Target: Alpha-L-fucosidase C-terminal domain-containing protein from Pricia antarctica: MKFHFKQGESVRYTKKKDSPSIYAVSLERPKGTMVLDHIQPTEDSQIFMLGYDQPLSYQFTEKKGLVIDITEEVLNTVGESYAYAFKIKGYERN

Starting nanobody (numbered sequentially along the chain): QVQLVESGGGLVQPGGSLRLSCAASGSISRINTMGWYRQAPGEQRESVASMSRKGTTEYADSVKGRFTISRDNAKNTVALQMNSLKPEDTAVYYCHAIVYRGYRGIVYWGQGTQVTVSS

All structures and binding effects here are computed estimates, and none has been tested by experiment.

## Candidate 1

Q: What does changing the binder's CDR1 residue T33 to isoleucine (T33I) do?

A: It is predicted to bind much more tightly, and becomes the parent. T33 rested against target Q46, while I33 reaches target D44 as well, probably because its larger nonpolar side chain fills the space better. Elsewhere, binder Q44 gains hydrogen bonds to the target backbone, while binder N32 and Y37 each lose one.

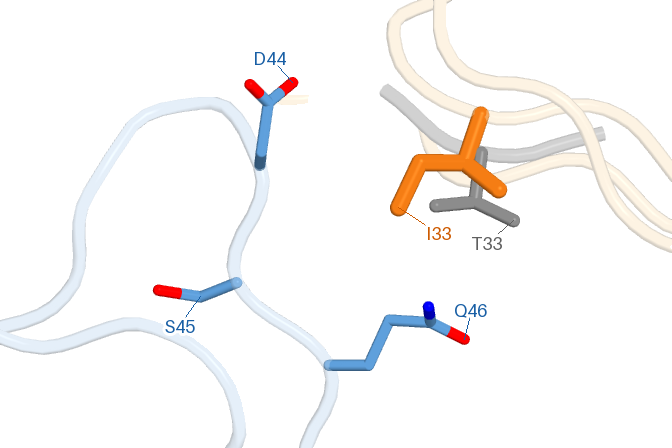
T33I beside target D44, S45 and Q46, with the old side chain gray, the new one orange and target residues blue. Dashes in these pictures mark polar contacts in a single prediction; the text follows the consensus of the predictions, so the two can differ.

## Candidate 2

Q: How do N32H in CDR1 and G105F and V107S in CDR3 fare together?

A: The candidate scores far below the parent and is dropped. In the parent, N32, G105 and V107 hydrogen-bond to target E43, Y58 and S57 respectively, and V107 also lies against target P55 and L56. The new complex cannot be modeled reliably, and no single change can be blamed.

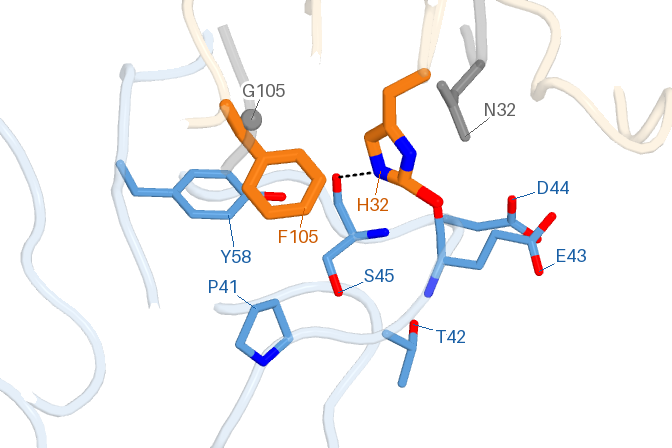
N32H and G105F with target P41 to S45 and Y58.

## Candidate 3

Q: What about N32H alone?

A: Predicted binding is weaker, so the parent stays. H32 keeps the hydrogen bond to the target E43 backbone, adds one to target S45 and presses against target E43 and D44. However, binder I33 loses touch with target D44, suggesting that the ring crowds its neighbor.

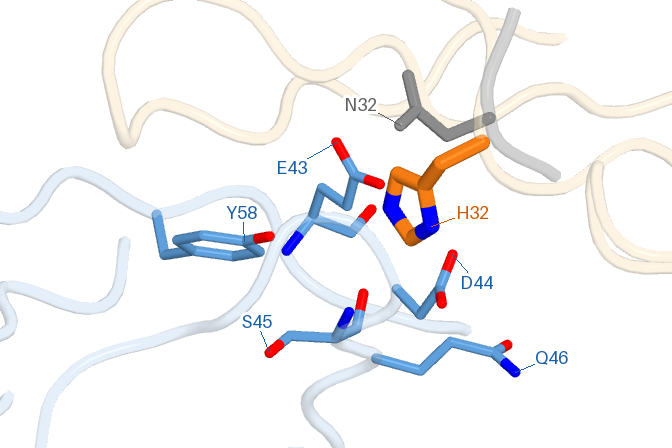
N32H near target E43 to Q46 and Y58.

## Candidate 4

Q: How does serine do at the same position, in N32S?

A: It scores above the parent and replaces it. S32 gives up the hydrogen bond and only grazes target E43 and D44. Binder Y37 regains a hydrogen bond to the target D53 backbone, though binder K54 loses a salt bridge to target E43. A small side chain may let the surrounding interface settle better.

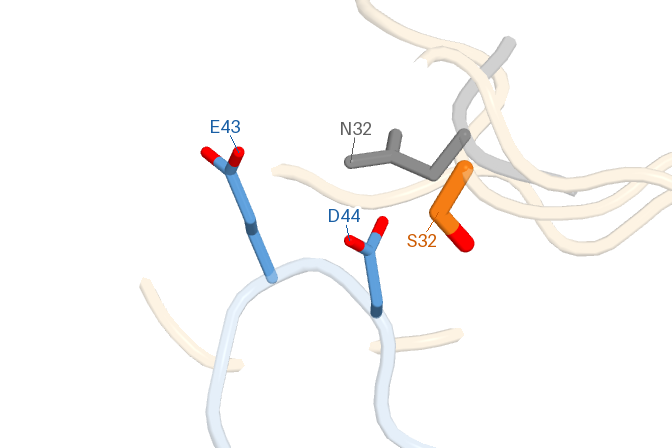
N32S beside target E43 and D44.

## Candidate 5

Q: What follows from R104G in CDR3?

A: The candidate is predicted to bind much more weakly and is discarded. R104 lies against target Q59, whereas glycine hardly reaches Q59 or neighboring Y58. Lost packing, lost positive charge and a floppier loop could all contribute.

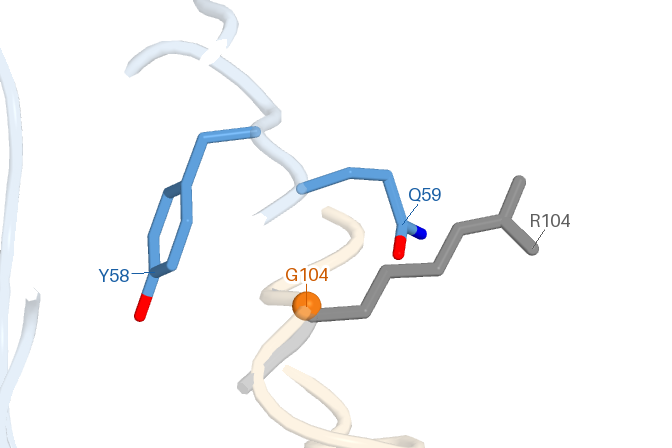
R104G beside target Y58 and Q59.

## Candidate 6

Q: What is the effect of E58P in CDR2?

A: It scores far below the parent, which is retained. Binder E58 forms a salt bridge with target K89, while P58 makes no lasting contact. Proline removes the charge and may also distort the binder's backbone.

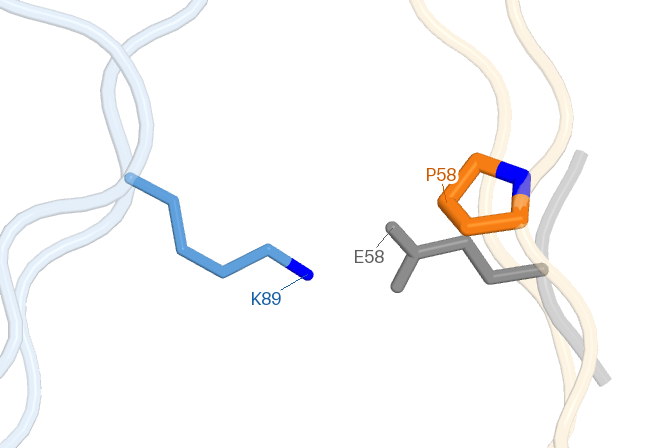
E58P near target K89.

## Candidate 7

Q: What happens with Y103M in CDR3?

A: Predicted binding is about the same, and the parent stays. Y103 sits against target P41 and F60, with a backbone-to-backbone hydrogen bond to F60. Methionine loses P41 but keeps both F60 interactions, so the aromatic ring appears dispensable.

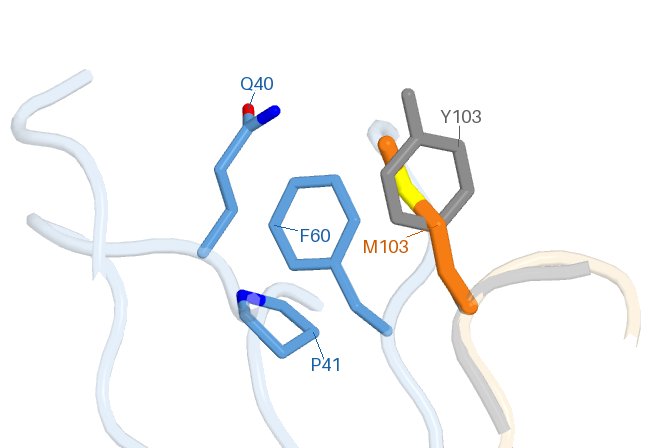
Y103M near target Q40, P41 and F60.

## Candidate 8

Q: How does R30L in CDR1 combine with Y100Q and Y103L in CDR3?

A: The combination scores below the parent and is set aside. L30 loses arginine's salt bridge to target E43. Y100 lay against target T42, E43 and Y58, whereas Q100 hydrogen-bonds to T42 and Y58 and still touches E43. L103 preserves tyrosine's contacts. The missing salt bridge is a plausible cause, but R30L is not tried alone.

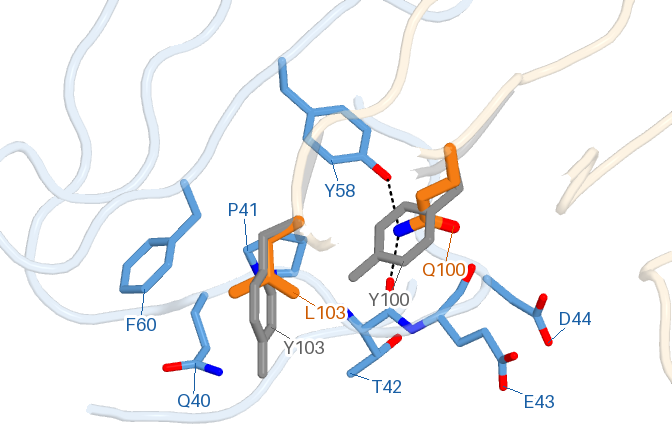
Y103L and Y100Q with target Q40 to D44, Y58 and F60.

## Candidate 9

Q: Where does Y100K leave the design?

A: It scores about level with the parent and is not kept. Lysine still touches target E43, and trades packing on target T42 and Y58 for hydrogen bonds to them. Contacts lost by binder Y37 and I98 may offset any gain.

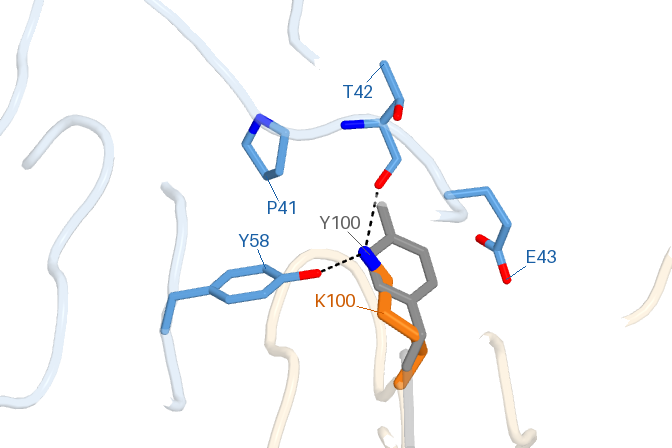
Y100K among target P41, T42, E43 and Y58.

## Candidate 10

Q: What does Y103I do?

A: It is predicted to bind far more weakly, so Y103 stays. The backbone bond to target F60 survives, but the side chain moves from target P41 and F60 to Q59 and T61, and binder Y100 rearranges its contacts. Isoleucine branches close to the backbone, unlike tyrosine or methionine, which may force the loop to sit differently.

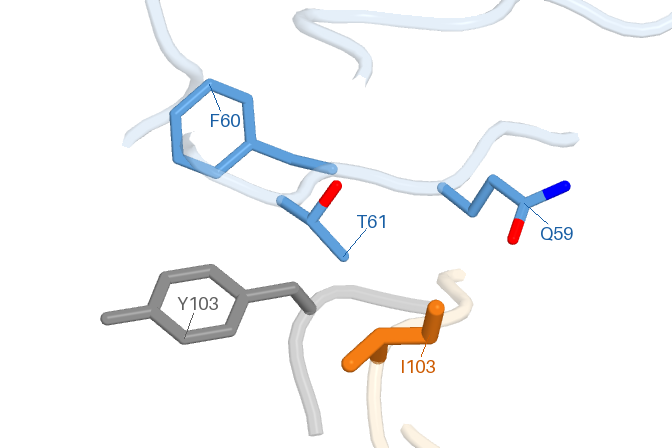
Y103I near target Q59, F60 and T61, with the old binder overlaid on the new pose.

## Candidate 11

Q: What comes of S52T in CDR2 together with Y100R and Y103G?

A: Predicted binding is tighter, and all three changes enter the parent. T52 rests on target D44, which serine only brushed. R100 adds a salt bridge to target E43 and hydrogen bonds to target Y58 and the T42 and E43 backbone. G103 loses side-chain packing but keeps the backbone bond to target F60. Arginine suits this acidic patch, though the gain belongs to the combination.

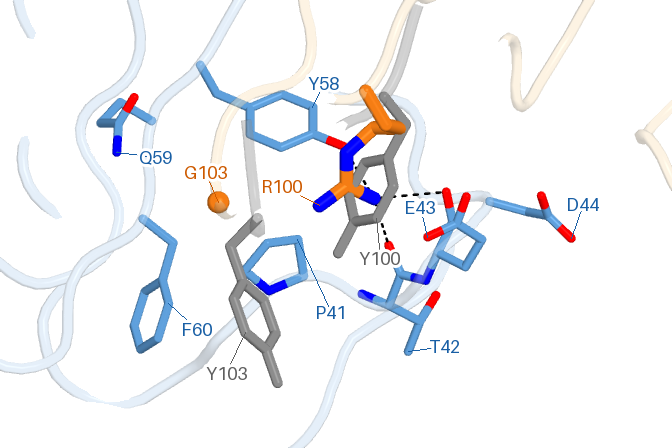
Y100R and Y103G with target P41 to D44 and Y58 to F60.

## Candidate 12

Q: How does G105A in CDR3 compare?

A: It scores below the parent, so glycine stays. Alanine keeps the backbone bond to target Y58 and adds packing against it, so the contacts do not explain the decline. The loop may need glycine's conformational freedom.

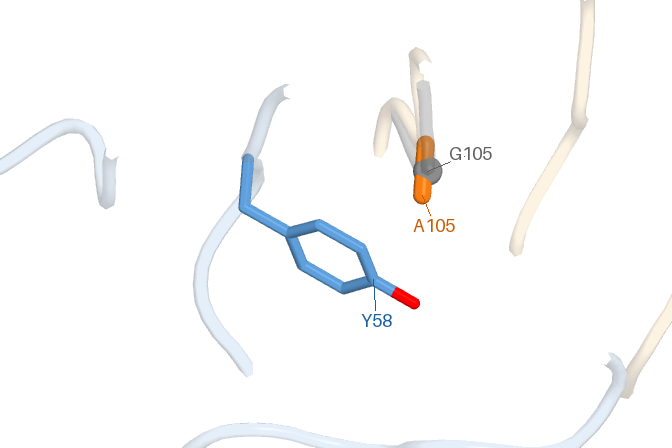
G105A beside target Y58.

## Candidate 13

Q: What is the result of R100N?

A: The candidate is predicted to bind much more weakly and is dropped. Asparagine scarcely reaches target T42, E43 and Y58, losing arginine's salt bridge and hydrogen bonds. Since uncharged tyrosine and charged lysine fared alike here, reach probably matters as well as charge.

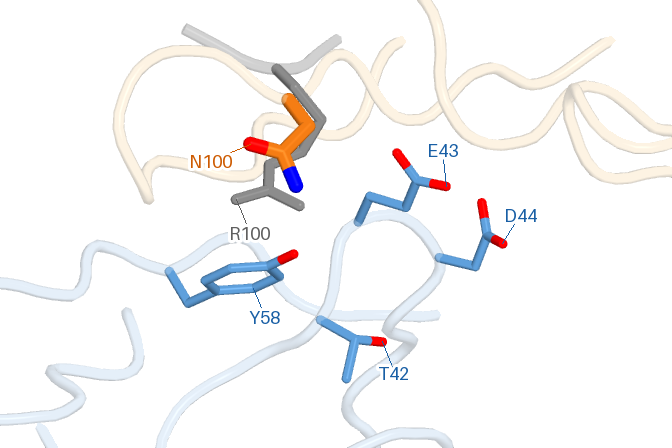
R100N near target T42, E43, D44 and Y58.

## Candidate 14

Q: What does G103R bring?

A: Predicted binding hardly moves, and G103 is retained. Arginine keeps the backbone bond to target F60, leans on that residue, hydrogen-bonds to target Q40 and forms a salt bridge with target E62. Binder R100 loses its hydrogen bond to target Y58, which may cancel these gains.

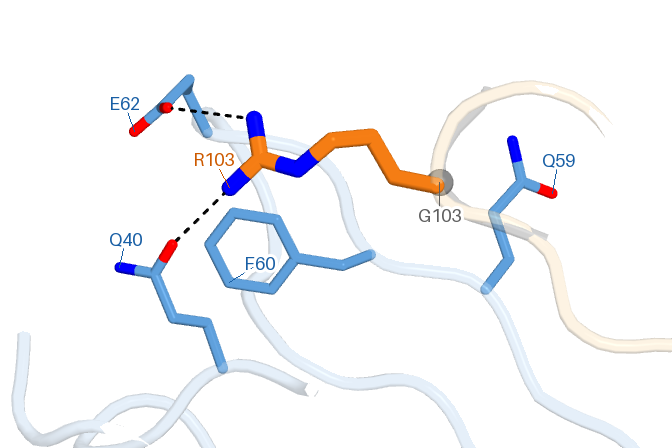
G103R with target Q40, Q59, F60 and E62.

## Candidate 15

Q: How does I106M in CDR3 fare?

A: It scores about the same as the parent, which stays. Methionine lies against target S57, which isoleucine only skims, but this contact appears to add little.

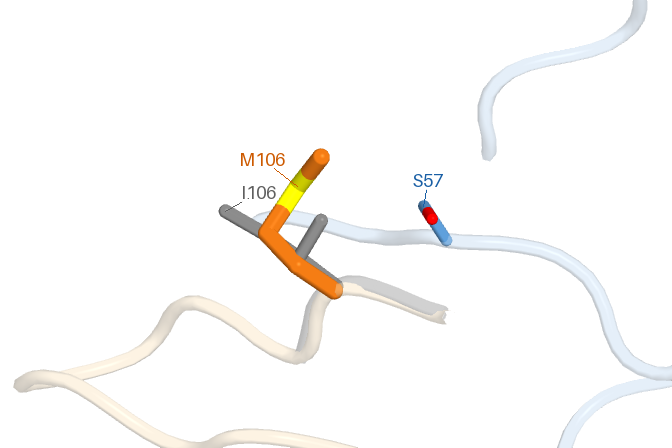
I106M beside target S57.

## Candidate 16

Q: And serine there, in I106S?

A: Predicted binding is again essentially unchanged, and I106 stays. Serine also just skims target S57, while binder R100 loses its packing on target E43. Side-chain size and polarity seem to matter little at 106.

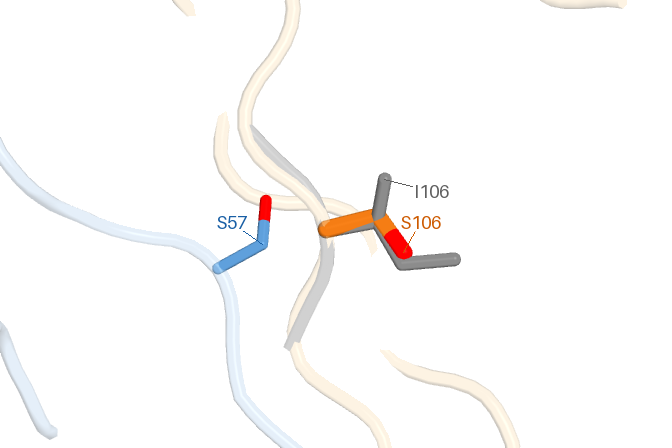
I106S beside target S57.

## What the target wants

Candidate 11 is the best overall. It carries N32S, T33I, S52T, Y100R and Y103G, and scores far above the starting nanobody.

Final sequence: QVQLVESGGGLVQPGGSLRLSCAASGSISRISIMGWYRQAPGEQRESVASMTRKGTTEYADSVKGRFTISRDNAKNTVALQMNSLKPEDTAVYYCHAIVRRGGRGIVYWGQGTQVTVSS

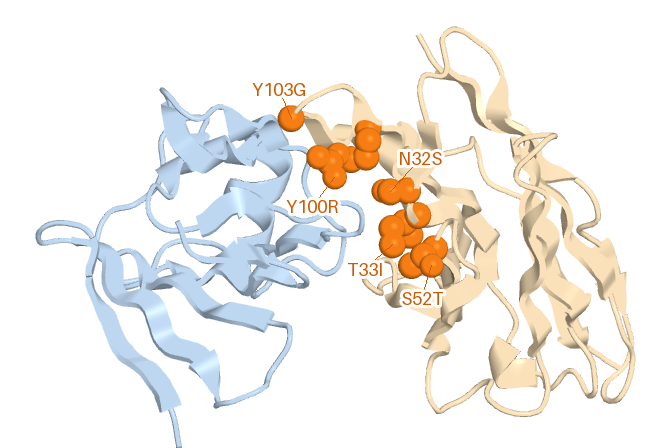
The final complex, with the target pale blue, the binder pale orange and the changed side chains as orange spheres.

Around the target's acidic E43 and D44, the predictions favor a small residue at binder position 32, nonpolar isoleucine at 33 and a long side chain at 100. The best design pairs both R30 and R100 with target E43 and rests T52 on target D44. The predictions also favor keeping binder E58 opposite target K89.

Along target P55 to F60, the modeled interface relies on backbone hydrogen bonds from binder positions 103, 105 and 107, with binder Y37, R45, V107 and W109 covering target Q54 to L56. The predictions favor arginine at 104, against target Q59, and glycine at 105. Position 103 accepts glycine, methionine, tyrosine or arginine, and 106 tolerates both replacements tried.

The predictions argue against histidine at binder position 32, proline at 58, short asparagine at 100, isoleucine at 103, glycine at 104 and even a methyl group at 105. Extra contacts alone do not ensure tighter predicted binding.